The target was a 2Fe-2S ferredoxin from cyanobacteria, a small iron-sulfur protein of a kind that carries electrons. The site lay across several strands and neighbouring loops, with a helix at its edge.

Target sequence: MQSNSGIKVLICCNRTCRKSGSSRIFEIFKTNPIPEVEVIKVGCLGECGNGPMVLILPEEIWYWQVQPDEVSMIIQKHLRGHSPIKTMLYPKFHHN

The binder was an antibody Fv, which started as: VH: QVQLQESGPGLVKPSETLSLTCTVSGFSVSSAYWHWVRQAPGKGLEWLGVITDSGNTYYNTPFTSRLTISVDTSKNQFSLKLSSVTAADTAVYYCARESSYYLDHWGQGTLVTVSS VL: EIVLTQSPDFQSVTPKEKVTITCRASQSDTGPAHWYQQKPDQSPKLLIKHIGVLASGIPSRFSGSGSGTDFTLTINSLEAEDAATYYCQQNLDNILTFGQGTKLEIK

Here is the predicted structure of the unmutated complex.
């Protein structure tokens, strides 16, 4: 049994992130809704120079430098397929 | 199992420098961001500053001229120095570890009294 | 400079009631809210991270929500042990800001 209940997608939408495409990223998420997944704009995730940033909760998976054409992969592989995309992970918070 | 413990003098004279050390166990001091937060009696939490894992420091604006935060990796400690103290600096001082923009571990706090 | 304004400053509530505490940021470029609980004579304890993710060991009667500049902490079915002061916190460019705190008493 797989469920998206309680999943939140936080998207950085401060000025720097918007200049790098985060408004488009937010729009793509909103036009491709996933049941029980909430998409939330925030002003800053604390990493403005490394954006656009996307944070998946409650897992705490950080994606960085997300481009609009990469959003479909997040939706299909991670949110629907439950498989985080290793090559898109933000190295500051996802390393070994 | 990460533990933080503040230590230092509990009494400091006005105009002198308040100096505190946070000893970290169960985690490397060089692998996280480390904060100082204080709380005057009966008052709220006041953030003082942070030192990053690369040694950069950021201070709350009122303290930029008086506050120094530093790290001693050989002792697994980080420290606070606040110069030119007054009675307004009397507070419980906490050290804390940051994880992804929140403070997940806190020391027990140490009361520092500035006596005139 | 970010100012976080909590509401209310103080509330006296009876057990099993629902409590809502709000946190409002003075600017729109702030991040998600985090929440701390501080019981008398104790250090603050992380309660909720990243708007609504419960910290380890925190009971499910606690929840968080919000977006933009407005965030809330909700306690469903309050228990006597929840008497404490609650703080919201945000981060912007390595600068942390705490709200002024909300003190809850049980009566």
């Amino acid at each position: 049994m797989q469920s998206n209940s309680g999943i939140k997608v936080l998207i950085c939408c401060n000025r720097t992130c918007r200049k790098s495409g985060s408004s488009r990223i937010f729009e793509i998420f909103k036009t491709n809704p996933i049941p029980e997944v909430e998409v939330i704009k925030v002003g800053c995730l604390g990493e403005c120079g490394n954006g656009p940033m996307v944070l998946i909760l409650p897992e705490e998976i950080w994606y960085w430098q997300v481009q609009p054409d990469e959003v479909s992969m997040i939706i299909q592989k991670h949110l629907r397929g439950h498989s985080p995309i290793k090559t898109m992970l933000y190295p500051k918070f996802h390393h070994n | 199992q990460v533990q933080l413990q503040e230590s230092g003098p509990g009494l400091v004279k006005p105009s002198e420098t308040l100096s505190l050390t946070c000893t970290v166990s169960g985690f490397s001091v060089s692998s996280a961001y480390w904060h100082w937060v204080r709380q005057a009696p009966g008052k709220g939490l006041e953030w003082l500053g942070v030192i990053t894992d690369s040694g950069n420091t950021y201070y709350n604006t009122p303290f930029t001229s008086r506050l120094t935060i530093s790290v001693d990796t050989s002792k697994n400690q980080f420290s606070l120095k606040l110069s030119s103290v007054t009675a307004a600096d009397t507070a419980v001082y906490y050290c804390a570890r940051e994880s992804s923009y929140y403070l997940d571990h806190w020391g027990q706090g140490t009361l520092v009294t500035v006596s005139s | 400079e970010i100012v976080l304004t909590q509401s209310p400053d103080f509330q006296s509530v009876t057990p099993k009631e629902k409590v809502t505490i709000t946190c409002r940021a003075s600017q729109s470029d702030t991040g998600p809210a985090h929440w701390y609980q501080q019981k008398p004579d104790q250090s603050p304890k992380l309660l909720i991270k990243h708007i609504g993710v419960l910290a380890s060991g925190i009971p499910s009667r606690f929840s968080g929500s919000g977006s933009g500049t407005d965030f809330t902490l909700t306690i469903n079915s309050l228990e006597a042990e929840d008497a404490a002061t609650y703080y919201c916190q945000q981060n912007l460019d390595n600068i942390l800001t705490f709200g002024q705190g909300t003190k809850l008493e049980i009566k």

Residues are numbered sequentially along each chain, not by an antibody scheme. All structures and outcomes here were computed, so real binding may differ.

At the start, the heavy-chain loops met target G46, E60, W62, K92 and F93. Light-chain CDR-L1 followed the target loop around C44, while CDR-L2 covered strand residues including I40, L55 and L57. Each mutant was made from the running best and compared with it.

Light-chain D29L scored far below the starting design. This CDR-L1 aspartate had only brushed target N14, G43 and C44, yet with leucine the antibody could not be placed reliably. Such faint contacts did not explain so large a loss.

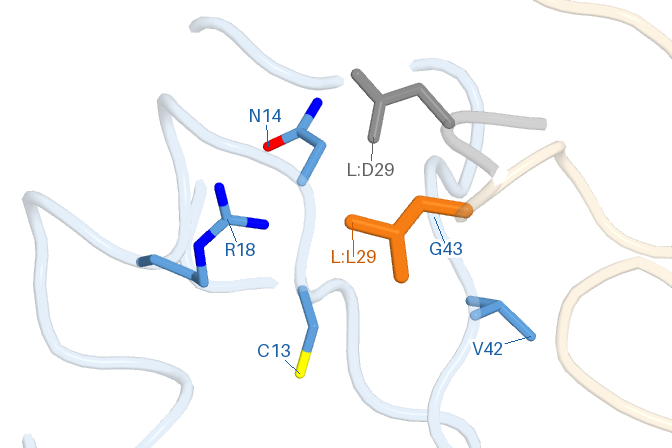
Light-chain D29L is overlaid on the earlier pose near target N14, R18 and G43, with the old side chain gray, the new one orange and target residues blue. The close-ups each come from a single predicted structure, whose polar contacts are dashed; some don't hold up in repeat predictions, and the text doesn't count them.

Light-chain G31L also brought a large predicted loss. The glycine had made a backbone-to-backbone hydrogen bond with target C44, and the mutant had no dependable binding pose. Glycine allows close approach and unusual backbone angles, either of which leucine may have prevented.

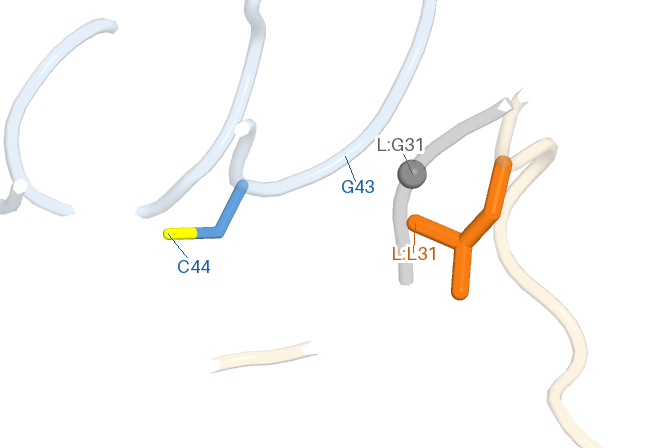
Light-chain G31L is shown beside target G43 and C44.

Light-chain G52Y ranked higher and became the running best. Glycine had made no lasting contact from this CDR-L2 position, whereas tyrosine lay against target K8 and I40. Its ring probably helped by covering the isoleucine and the hydrocarbon stem of the lysine. The gain came even though light-chain T30 lost its backbone hydrogen bond to target G43, and light-chain P32 and L92 lost their packing against target L10 and C44, respectively.

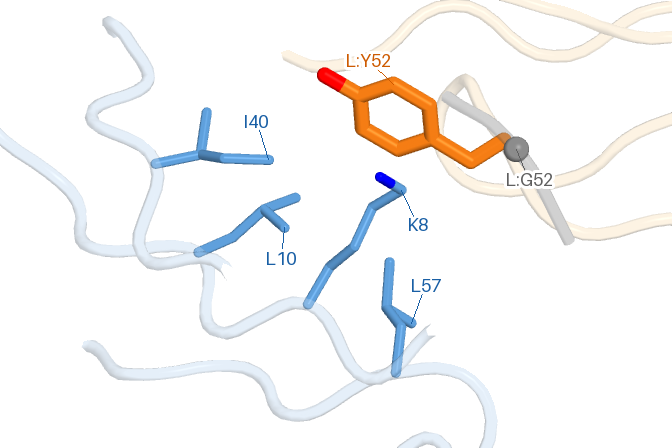
Light-chain G52Y is shown with target K8, L10, I40 and L57.

With light-chain H50D, the antibody was expected to be a much weaker binder. The CDR-L2 histidine had nestled among target L55, L57, E60 and W62, and no convincing complex emerged with aspartate. A short, negative side chain was probably ill suited to a largely hydrophobic patch beside a glutamate.

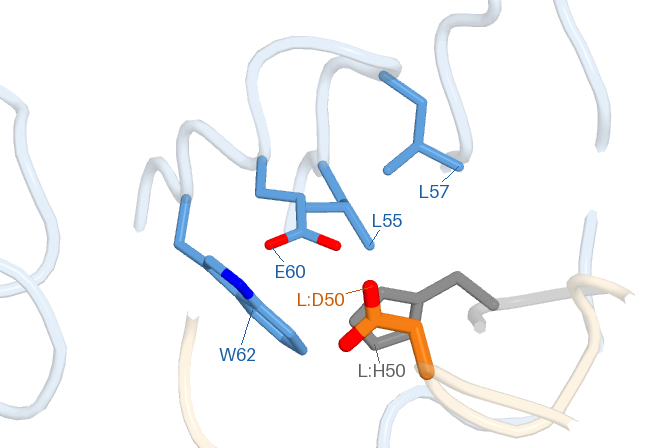
Light-chain H50D is shown among target L55, L57, E60 and W62.

Light-chain Y52E was far inferior by the score. It removed the ring that had rested on target K8 and I40, and the pose became uncertain. Glutamate can pair with lysine, but nonpolar coverage seemed to matter more here than an opposite charge.

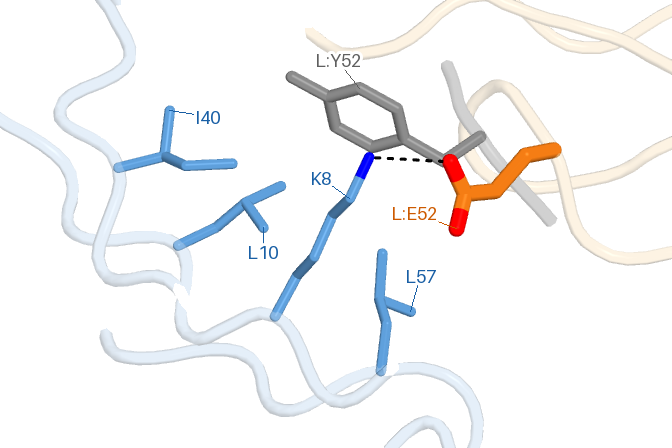
Light-chain Y52E appears with target K8, L10, I40 and L57.

Heavy-chain S100V ranked far lower than the running best. In that design, this CDR-H3 serine had hydrogen-bonded to target E60 and touched W62 and F93. Valine gave no reliable pose, perhaps because its side chain cannot hydrogen-bond and branches close to the backbone.

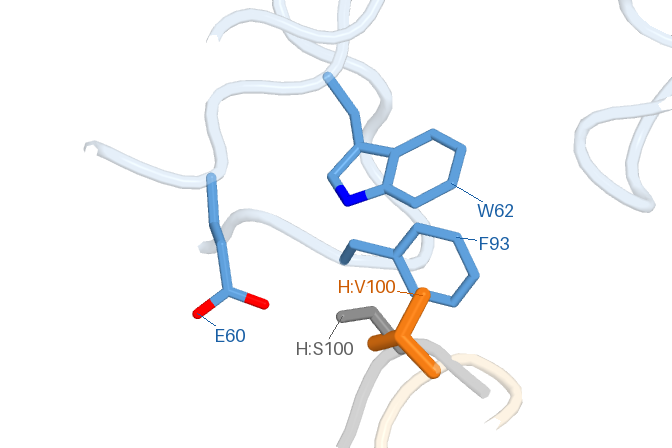
Heavy-chain S100V is shown with target E60, W62 and F93.

Heavy-chain S99Y scored about level with the running best and was not kept. Serine had only grazed target E60, while tyrosine packed against E60 and F93 and hydrogen-bonded to the F93 backbone. Other contacts appeared too, including a hydrogen bond from heavy-chain S100 to target W62, although that serine stopped packing against target F93. A longer list of contacts did not make a better design.

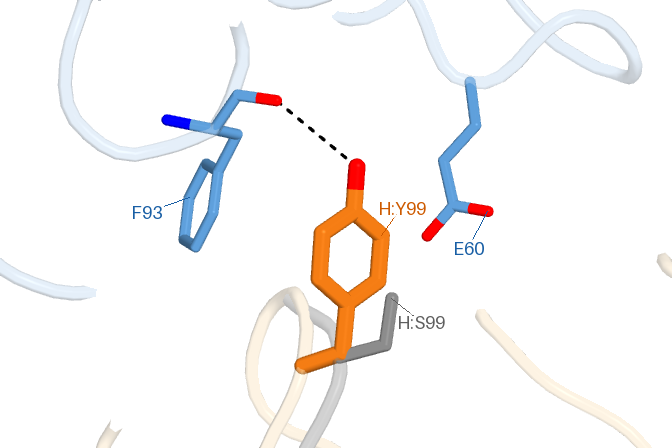
Heavy-chain S99Y is shown beside target E60 and F93.

Heavy-chain Y102M produced a predicted loss. The CDR-H3 tyrosine had both leaned on target E60 and hydrogen-bonded to it, but methionine found no steady partner. Heavy-chain S100 also lost its hydrogen bond to E60, light-chain H50 its packing against E60, and heavy-chain Y101 its packing against target W62. The tyrosine may therefore have helped to organise its neighbours.

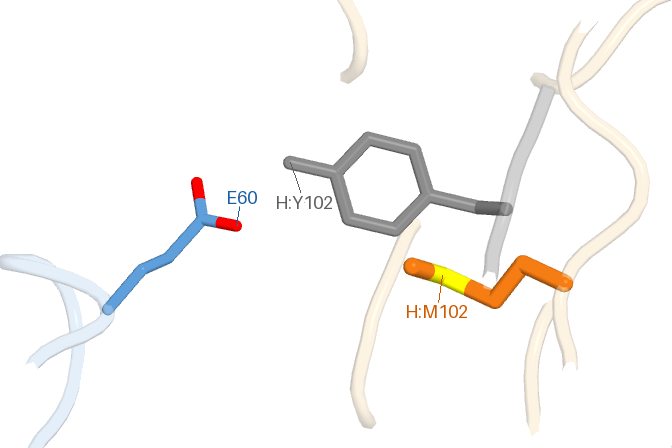
Heavy-chain Y102M is shown next to target E60.

Light-chain H50R scored far below the running best. Histidine's fit against target L55, L57, E60 and W62 gave way to an unresolved pose, despite the chance for arginine to pair with E60. Since both charges had fared badly, the compact ring was probably what suited this spot.

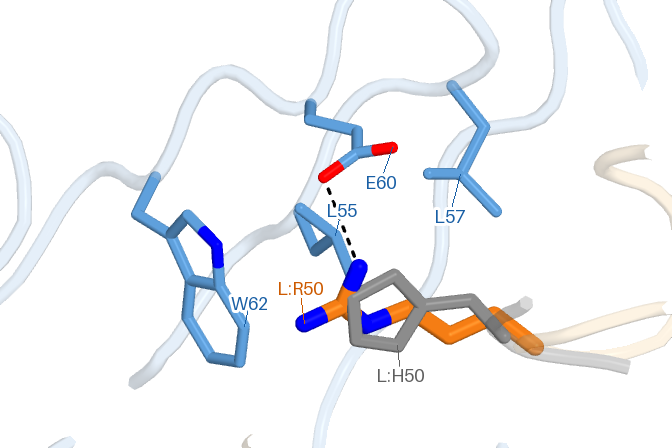
Light-chain H50R appears among target L55, L57, E60 and W62.

Heavy-chain Y102R was likewise expected to be a much weaker binder. Tyrosine had supplied packing and a hydrogen bond at target E60, and the arginine mutant could not be positioned with confidence. Taken with methionine, this suggested that a flexible chain, even a positive one, could not replace a rigid ring tipped with a hydroxyl.

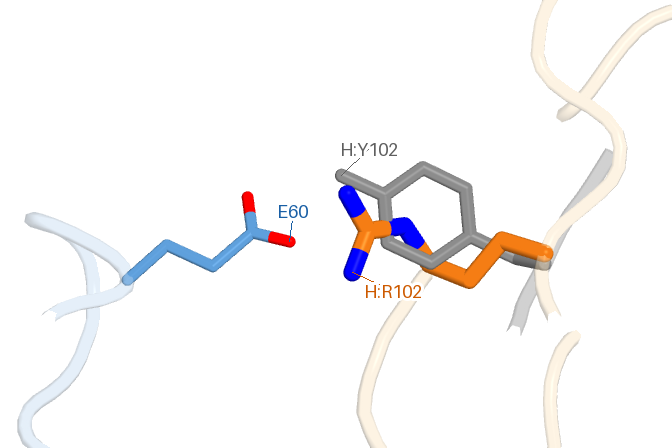
Heavy-chain Y102R is overlaid on the earlier pose beside target E60.

A large predicted loss followed light-chain Y52Q. Tyrosine's packing against target K8 and I40 was removed, and no trustworthy pose remained. Because glutamine is neutral, the earlier glutamate result was unlikely to reflect charge alone, and both pointed to the value of the ring. The contacts did not explain why both unsettled a complex that had tolerated glycine.

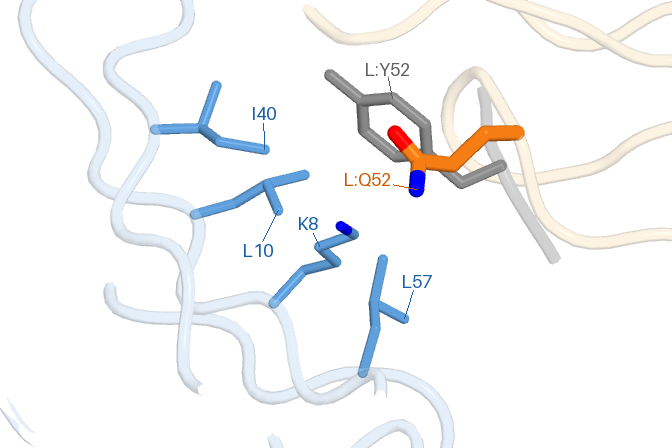
Light-chain Y52Q is shown near target K8, L10, I40 and L57.

Light-chain N91L was superior by the score and joined G52Y in the running best. The CDR-L3 asparagine had made no steady target contact, and leucine merely skimmed target G46. Elsewhere, light-chain D29 gained a backbone hydrogen bond with target C44 and light-chain L92 regained its packing there, while heavy-chain Y101 lost a hydrogen bond to the target G46 backbone. The benefit was plausibly indirect, with leucine settling the surrounding loops.

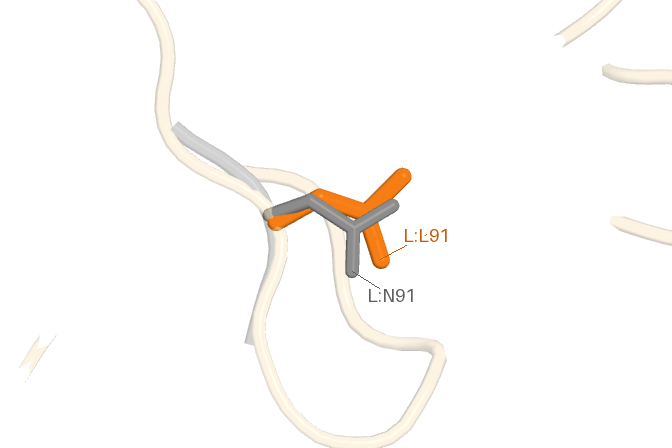
Light-chain N91L is shown with no target residue close enough to be drawn.

Light-chain D93G ranked lower than this new running best. The CDR-L3 aspartate had lightly touched target G46 and E47, whereas glycine held no contact, and the backbone bond between light-chain D29 and target C44 disappeared. Glycine may have made the loop too mobile.

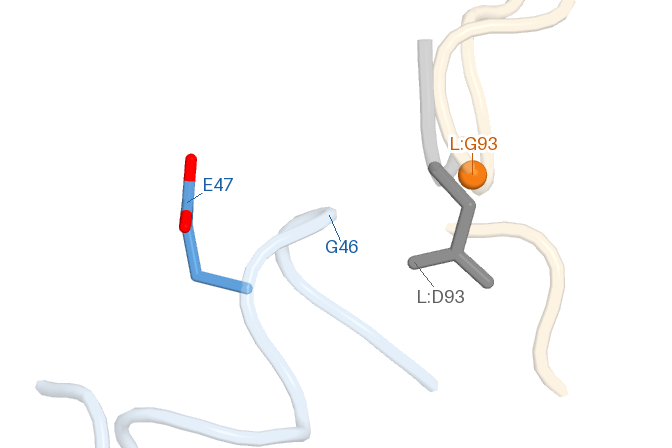
Light-chain D93G is shown with target G46 and E47.

Light-chain V53W scored far below the running best. The CDR-L2 valine had fitted against target L57 and P58, but tryptophan left the placement of the antibody in doubt. Both side chains are hydrophobic, so excess bulk was the likely problem.

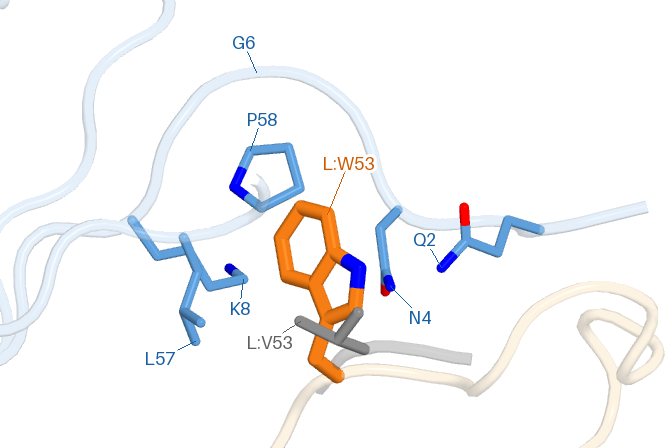
Light-chain V53W is shown with nearby target residues including K8, L57 and P58.

Heavy-chain S100Q gave a predicted gain and was carried forward. Serine had hydrogen-bonded to target E60 and packed against W62 and F93. Glutamine packed against all three and hydrogen-bonded to W62 instead, while heavy-chain Y102 lost its packing against E60 but kept its hydrogen bond. Unlike valine, glutamine offered reach and a polar tip without branching near the backbone, which may have suited this mixed aromatic and acidic surface.

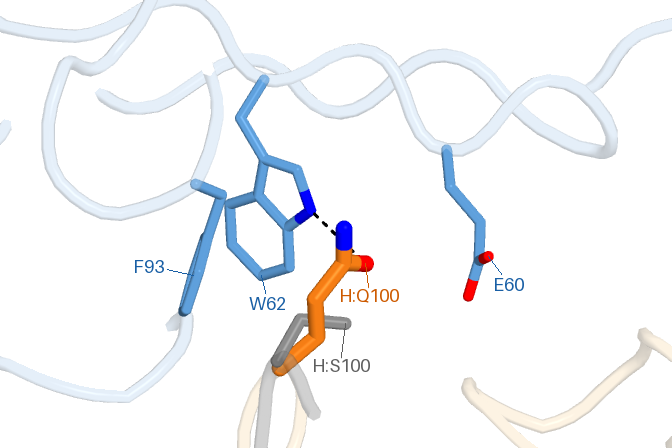
Heavy-chain S100Q appears with target E60, W62 and F93.

Light-chain D93G, repeated on the updated running best, was again inferior by the score. Here the aspartate had made a backbone-to-backbone hydrogen bond with target G46 and another hydrogen bond to the C48 backbone. Glycine kept neither. Heavy-chain Y101 also lost its packing against target E47, and light-chain D29 again lost its bond to target C44, consistent with the aspartate steadying this part of the interface.

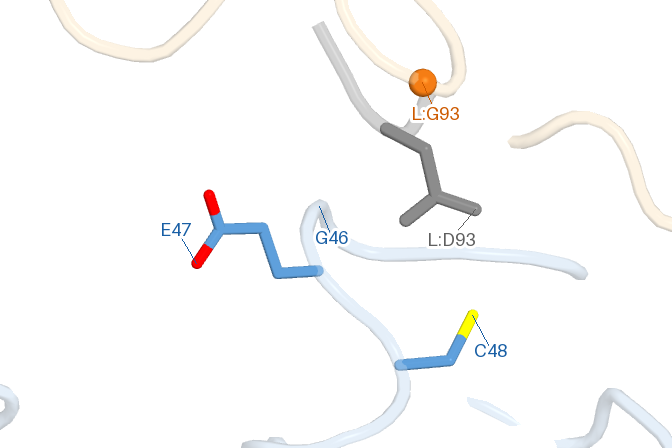
Light-chain D93G is shown beside target G46, E47 and C48.

Heavy-chain Y33D was expected to be a weaker binder. The CDR-H1 tyrosine had rested against target K92, and aspartate formed a salt bridge with that lysine instead, while light-chain D29 lost its backbone bond to target C44. Charged groups must shed water to pair, so the bridge may not have repaid the lost packing.

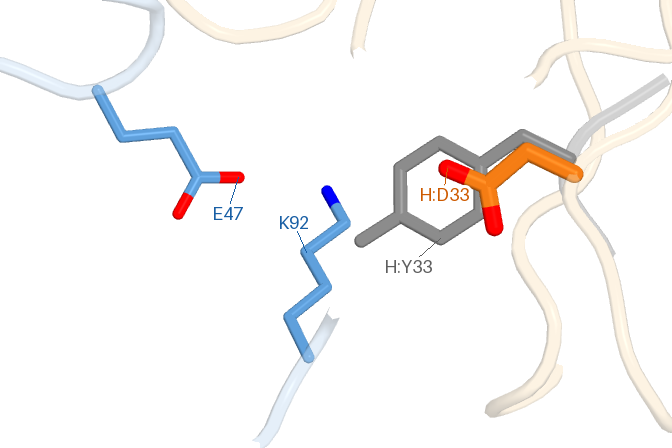
Heavy-chain Y33D is shown with target E47 and K92.

The best design overall combined light-chain G52Y and N91L with heavy-chain S100Q. It ranked far higher than the start, and its interface was predicted with confidence.

Final sequence: VH: QVQLQESGPGLVKPSETLSLTCTVSGFSVSSAYWHWVRQAPGKGLEWLGVITDSGNTYYNTPFTSRLTISVDTSKNQFSLKLSSVTAADTAVYYCARESQYYLDHWGQGTLVTVSS VL: EIVLTQSPDFQSVTPKEKVTITCRASQSDTGPAHWYQQKPDQSPKLLIKHIYVLASGIPSRFSGSGSGTDFTLTINSLEAEDAATYYCQQLLDNILTFGQGTKLEIK

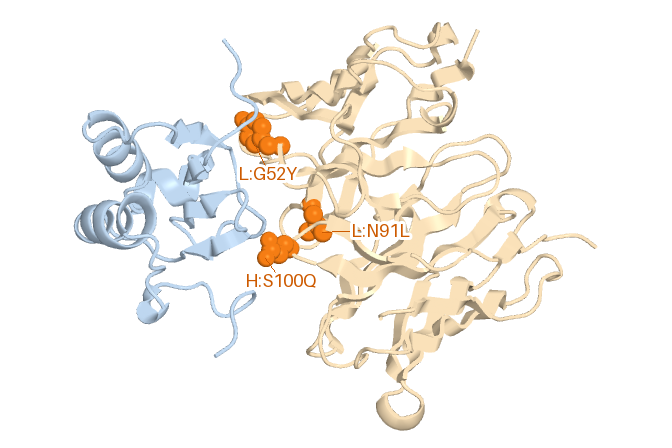
The whole final complex is shown with the target pale blue, the binder pale orange and the side chains that differ from the start as orange spheres.

The predictions favored a binder that surrounded target E60 and W62 with rings and polar partners: light-chain H50 and heavy-chain Y101 for packing, heavy-chain Q100 and Y102 for hydrogen bonds, and light-chain framework K49 for a salt bridge. They preferred tyrosine to an acid beside the target's lysines, with light-chain Y52 against K8 and I40 and heavy-chain Y33 against K92. Target L57 and P58 suited the small hydrophobic side chain of light-chain V53. Along the target loop from C44 to C48, they favored keeping light-chain D29, G31 and D93, with leucine at light-chain position 91 apparently in support.

The changes they disfavored were trading interface rings for charged or flexible side chains, adding bulk at light-chain positions 31 and 53, putting branched hydrophobic residues at light-chain 29 or heavy-chain 100, and reducing light-chain D93 to glycine.